Substitutions in a minibinder against a thioesterase-like domain

The target, a fluoroacetyl-CoA-specific thioesterase-like domain-containing protein from Oscillospiraceae: MIGEKNTVTFTVGPERLASHMGSGDLDVLATPAMIAEMERAACTLLARFLELGQTSVGTAMDVSHMSATPSGMAAEASAEIVAAEGRRVDFTVSARDAAGEIGRGTHSRVIVDAARFQQKTDAKAGAAE

The starting binder, 63 residues long: SNAEAMARWLVRHGAAGATGVSVEVEESESDGIVSVSIRITYRNPDGERMVFDIRIRYPPDVS

Computed backbone of the complex, before any changes:
């Protein structure tokens, strides 16, 4: 799985704006939203190689957020697997908008047993939906 | 602060279903680079203690 890549796309909608926290002077992509998309890219990628009953959880994210992205713009987040040892998997991650790269860094995940979690999720879906 | 708001947002969107959530935040600035360190500690559904360490750098505008 080392060398495998994934890219997810997203739009800078209202829920992803820094001004969502009450600023009002910057309608730009919030850093935590960029990080969440980078993690989604990595999680979705790793899931392709996991066995039934396994999932992964993030343990580290170390990134720079270098450029602001306006409200309404499309962006993408990418992940590449660069190391795997035991249950630990390490990634490079990046994000870009139409003007170029907006963030980059590293991410780590740990593979965990999801059997009990999957049972709880199925029960929630039947009750909470 | 912005860092605390980021940490809360990340917990809401990345750790749904987690219990025992605690967050430690550190901000610093040196040579125009703002750095934010966030440590999120929580328990997974099996009760195991989990840590998610996040470090964010905002470099100064470069040419």

The binder's third strand pairs, backbone to backbone, with the target's strand from T59 to H65. Its first helix lies against target M21 and the helix bearing T31, P32, I35 and A36, while a loop reaches target F117 and K120. All structures and binding outcomes here come from computation, and none has been measured. Each mutant is made from, and compared with, the best design so far, called the incumbent. Substitutions are always in the binder.

What do L10K and I54F do together? Helix residue L10 rests on target P32 and I35, and strand residue I54 on target M61.

Prediction: The mutant ranks far lower. K10 trades its nonpolar contacts for a salt bridge to target E39, while F54 still meets M61. The ion pair may be poor compensation for uncovering a hydrophobic patch, though the bulkier F54 could also contribute.

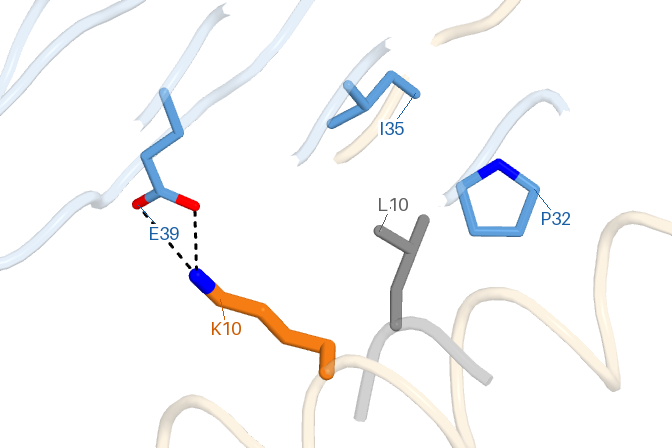
L10K beside target P32, I35 and E39, with the old side chain gray, the new one orange and target residues blue. Only one of the repeated predictions is pictured each time, with dashes for its possible hydrogen bonds; the text counts only contacts that most of the models share.

How do the conservative substitutions D53E and R55K fare? The backbone of D53 hydrogen-bonds to target T59 and M61, and that of R55 to target M61 and V63. R55 also lies against target D62.

Prediction: Affinity is predicted to stay about level, so the incumbent remains. All these contacts persist, as is reasonable for a pairing made through the main chain.

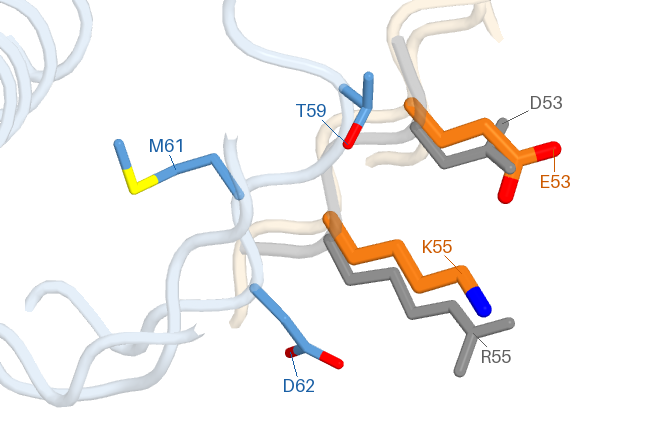
D53E and R55K with target T59, M61 and D62.

What if R55K is combined with M6R, W9L and R57I? In the helix, M6 touches target T31 and P32, and W9 covers target M21, P32, A33 and A36. R57 pairs with target V63 and H65, touches S64 and forms a salt bridge with D62.

Prediction: Predicted affinity falls sharply, and the binder cannot be placed reliably. R55K was tolerated before, so suspicion falls on the others, which put charge on a nonpolar patch, shrink a broad aromatic and remove an ion pair.

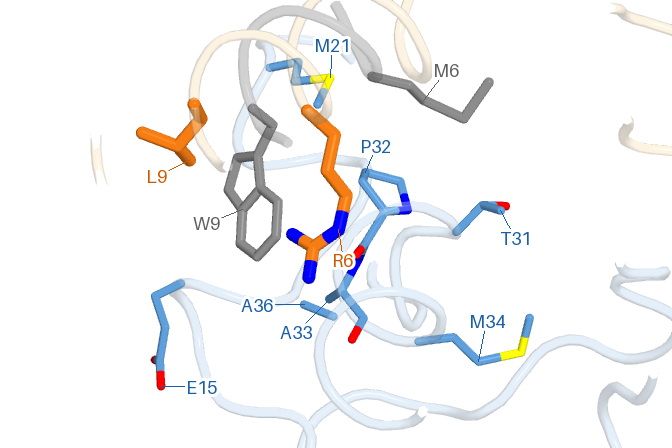
M6R and W9L, overlaid on the incumbent's pose, near target M21, T31, P32 and A36.

Can I54V and R55E be accommodated? They shorten the side chain on target M61 and reverse the charge beside target D62.

Prediction: The mutant ranks about even, and the incumbent stays. V54 still reaches M61, and E55 keeps both the strand pairing and the D62 contact. Position 55 apparently does not need a positive charge.

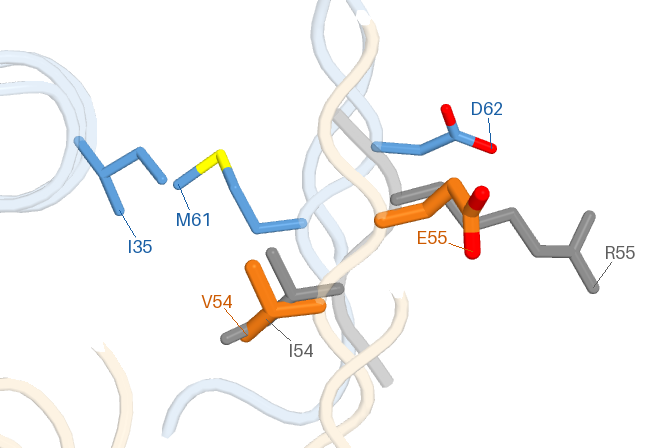
I54V and R55E with target I35, M61 and D62.

What follows from A5E and V51W? Helix residue A5 only grazes target M21, and strand residue V51 is similarly loose against target G58 and T59.

Prediction: Predicted affinity is lower. E5 settles against target G22, while W51 gains no closer contact despite its size. The contacts do not explain the loss.

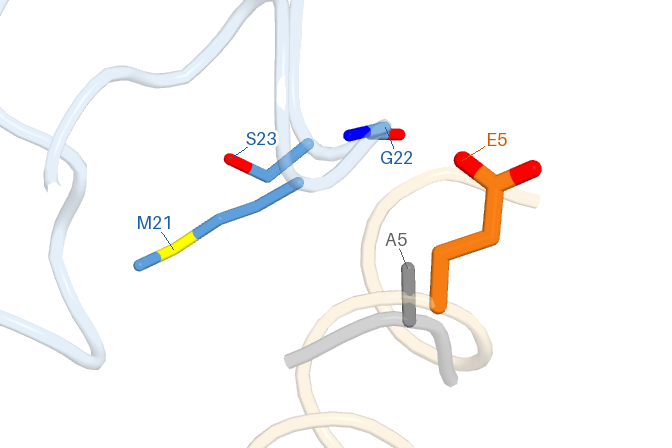
A5E near target M21, G22 and S23.

What happens with L10S and R57Y? These replace the leucine on target P32 and I35 and the arginine that bridges to target D62.

Prediction: The pair is predicted to destabilize the complex. S10 has no lasting contact, and Y57 keeps the backbone bonds but loses the salt bridge. Either loss could matter, and new contacts from binder M6 to target I35 and binder D46 to target K120 do not seem to compensate.

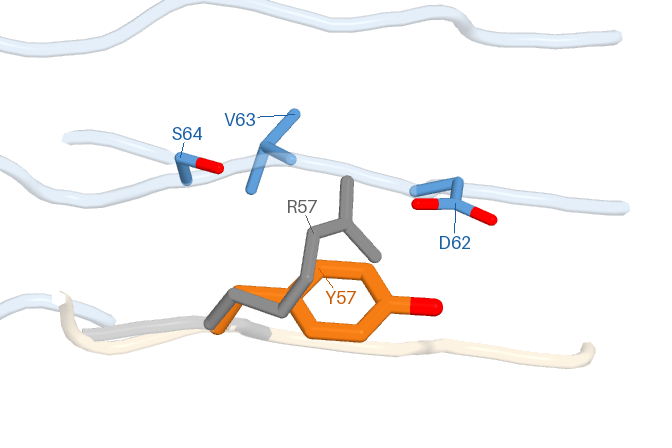
R57Y with target D62, V63 and S64.

How does a mutant with L10I, D46H, D53Y and I54T compare? L10 sits on target P32 and I35, loop residue D46 brushes target R116, D53 pairs with the target strand, and I54 touches target M61.

Prediction: It ranks lower. H46 reaches target F117 and Q118, and Y53 preserves the pairing, but I10 loses steady contact and T54 only skims target I35 and M61. Thinner hydrophobic packing is a plausible cause. Even an isomer of leucine may fit poorly at position 10.

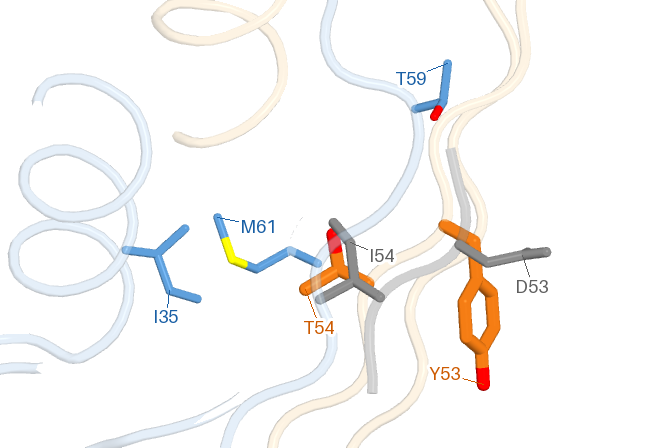
D53Y and I54T with target I35, T59 and M61.

What is the effect of G20E, F52Y, Y58K and S63Q? G20 and S63 make no regular target contact. F52 lies across target E39 and G58 through M61, while Y58 hydrogen-bonds to target T31 and touches H65.

Prediction: Predicted affinity rises, and this mutant becomes the incumbent. Y52 adds a hydrogen bond to E39, though it leaves M61. Q63 nestles against target G24 and L26 and hydrogen-bonds with S23, D25 and L26. K58 retains only H65, and E20 stays off the target. The new polar contacts may explain the gain, but no single substitution can be credited.

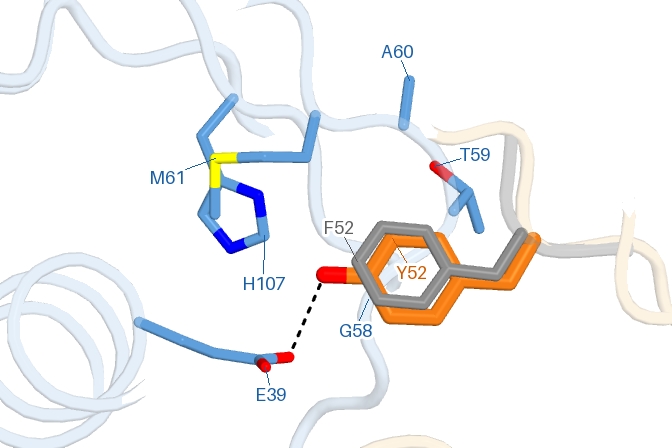
F52Y among target E39, G58, T59, A60, M61 and H107.

What do A5L, Y42R, V51S and I56E bring? A5 now touches target G22. Y42, on the second strand, is barely within reach of target V57, as V51 is of target G58 and T59. I56 packs against target T31 and I35.

Prediction: The mutant ranks much lower, with no dependable binding pose. I56E is a likely culprit, since burying a carboxylate against a largely nonpolar surface is costly, but it is not tested alone.

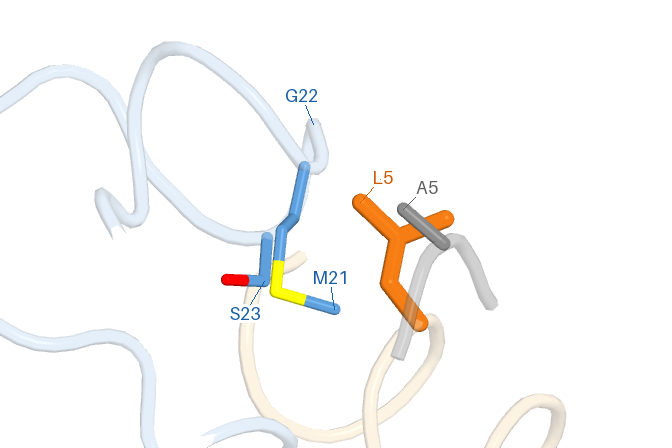
A5L beside target M21, G22 and S23.

How does the binder respond to Y42D, D53E, R55A and K58N? Y42 skims target V57, D53 and R55 pair with the target strand, R55 also touches target D62, and K58 leans on target H65.

Prediction: Predicted affinity drops steeply and the binder shifts. The pairing survives, but D42 has no stable contact, N58 hardly reaches H65, and the binder's loop leaves target F117 and K120. Alanine's weaker strand preference and the shorter side chains at 42 and 58 could all contribute.

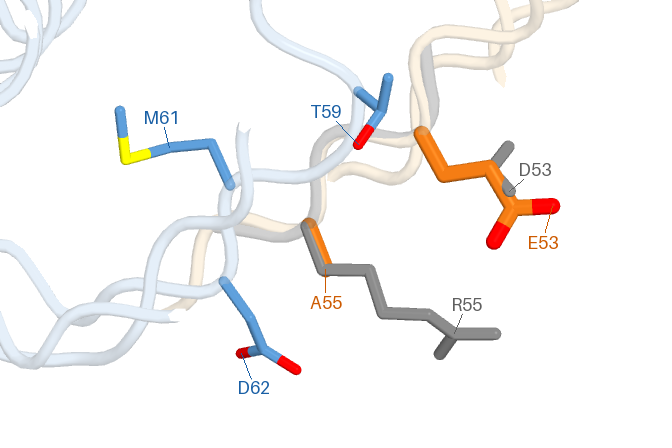
D53E and R55A with target T59, M61 and D62.

What comes of A5V and Y52Q? A5 touches target G22, and Y52 hydrogen-bonds to target E39 while covering G58, T59 and A60.

Prediction: The ranking hardly moves, and the incumbent is kept. V5 holds G22, Q52 retains only G58 and T59, and binder W9 gains a hydrogen bond to the target's M21 backbone. The tyrosine's bond to E39 therefore looks dispensable, at least in this combination.

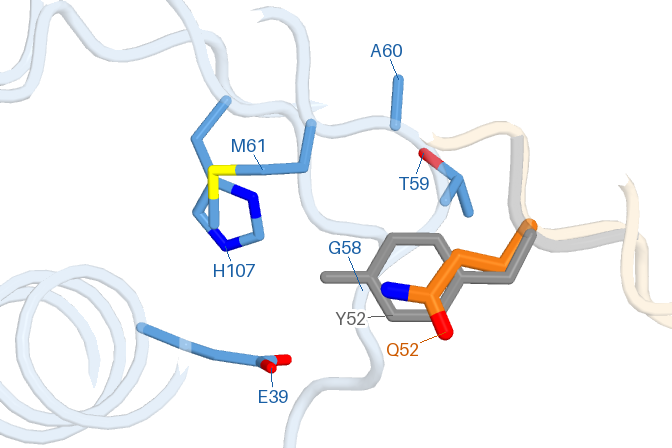
Y52Q with target E39, G58, T59 and A60.

Do T19L and Y42R make a difference? Loop residue T19 touches target K124, and Y42 lies at the edge of target V57.

Prediction: Predicted affinity is essentially unchanged, so neither is kept. L19 loses its contact, while R42 hydrogen-bonds to the target's G58 backbone. Binder E48 gains a salt bridge to target R87, but several loop contacts disappear, so gains and losses may cancel. Y42R alone seems unlikely to explain the earlier loss of a pose.

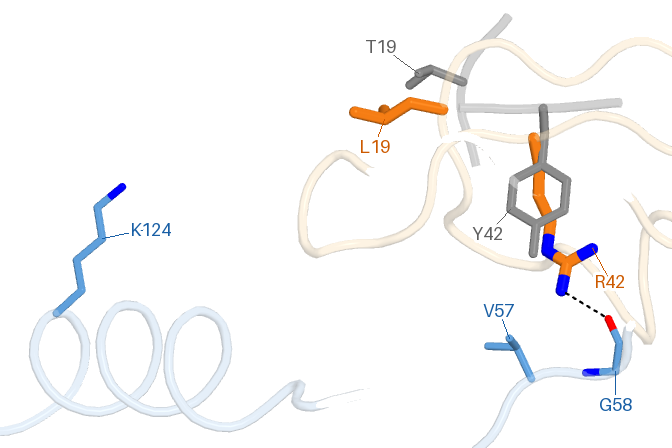
T19L and Y42R with target V57, G58 and K124.

What about G14L with R55K? G14, in the helix, has no persistent target contact, and R55 pairs with the target strand beside D62.

Prediction: The pair is predicted to stabilize the complex, giving a new incumbent. L14 packs against target E39, and K55 keeps the arginine's contacts. Since R55K made little difference alongside D53E, leucine is the likelier source. It adds contact surface and favors a helix more than glycine does.

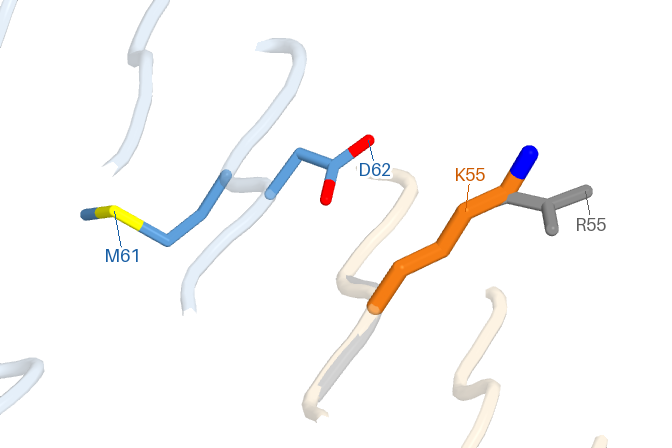
R55K with target M61 and D62.

Where do R12I, A16L, D53M and I54P lead? R12 and A16 have no consistent target contact. D53 pairs with target T59 and M61, and I54 rests on M61.

Prediction: Predicted affinity is far lower. M53 keeps only the bond to T59, and P54 scarcely meets M61. I12 stays off the target, L16 grazes target F117 and T121, and binder L10 loses target P32. Proline lacks an amide hydrogen and fits poorly within a strand, so it probably distorts the paired segment.

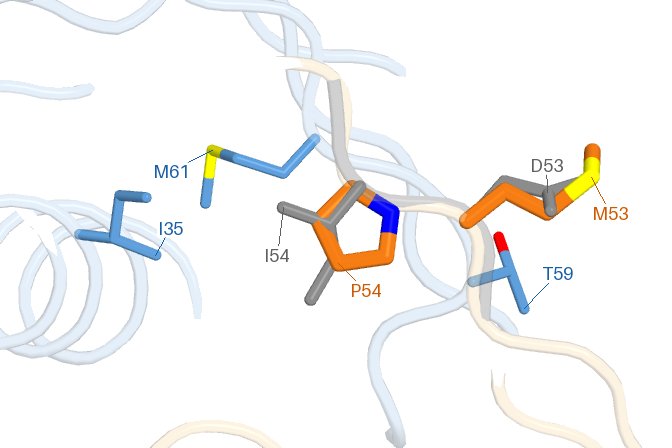
D53M and I54P with target I35, T59 and M61.

What changes with N2Q and P45H? N2, at the start of the helix, touches target S23, and loop residue P45 touches target F117.

Prediction: The two designs rank about equally, and the incumbent holds. Q2 extends to target G24 as well, and H45 stays on F117. These peripheral positions appear to allow some variety.

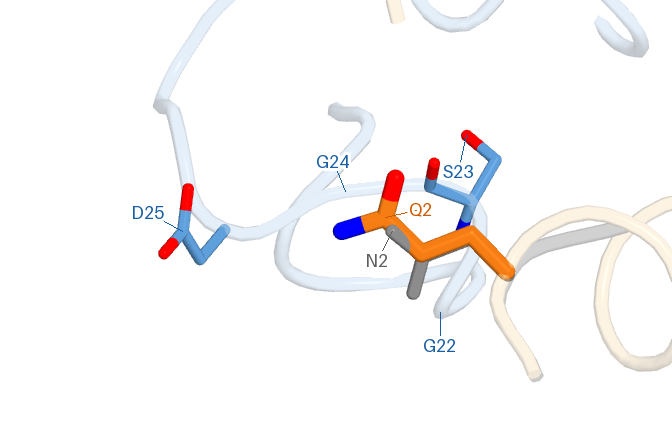
N2Q beside target G22, S23, G24 and D25.

What results from V11A and D46N? In the incumbent, neither helix residue V11 nor loop residue D46 keeps a steady contact with the target.

Prediction: The mutant ranks higher and takes over as incumbent. N46 packs on target F117, while A11 remains off the target. A neutral amide may suit the aromatic ring better than a carboxylate, and alanine may steady the helix. Their shares cannot be separated.

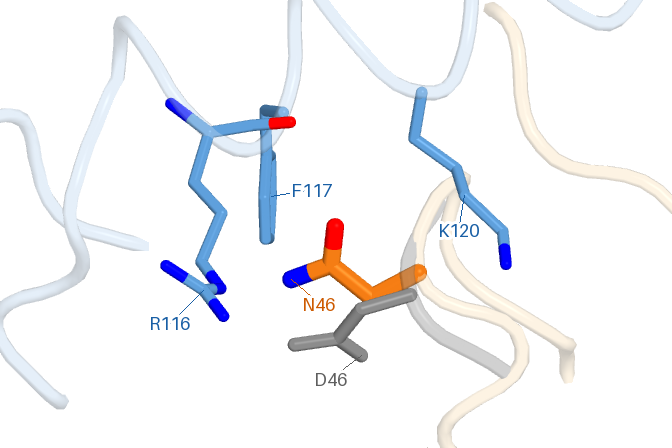
D46N near target R116, F117 and K120.

This is the best design overall. It carries V11A, G14L, G20E, D46N, F52Y, R55K, Y58K and S63Q, ranks far above the starting binder and has a confidently modelled interface.

Its sequence: SNAEAMARWLARHLAAGATEVSVEVEESESDGIVSVSIRITYRNPNGERMVYDIKIRKPPDVQ

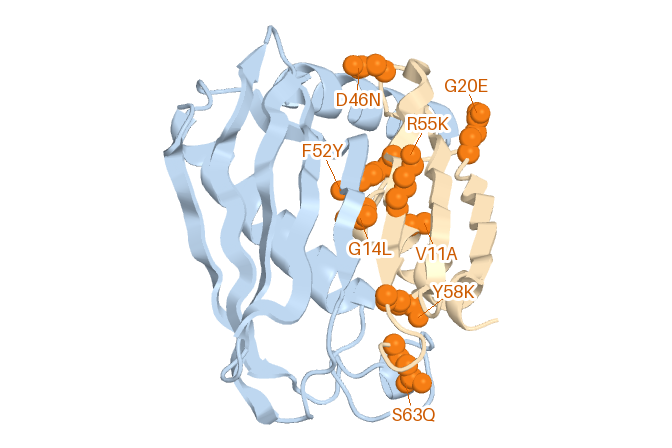
The final complex, with the target pale blue, the binder pale orange and side chains that differ from the start as orange spheres.

The predictions favor a binder with an unbroken strand pairing through positions 53, 55 and 57 with target T59, M61, V63 and H65. Side chains at 53 and 55 can vary, while arginine at 57 supplies a salt bridge to target D62. They also favor hydrophobic cover over target M21, T31, P32, I35 and A36 from binder M6, W9, L10 and I56, with isoleucine or valine at 54 against target M61.

Around this core, the higher-ranking combinations place leucine at 14 and tyrosine at 52 against target E39, glutamine at 63 against the target's S23 to L26 loop, and asparagine at 46 against target F117. The predictions argue against charge at 6 or 56, replacing L10, shrinking W9, removing R57 and putting proline in the pairing strand. Because substitutions came in groups, each of these preferences remains an inference.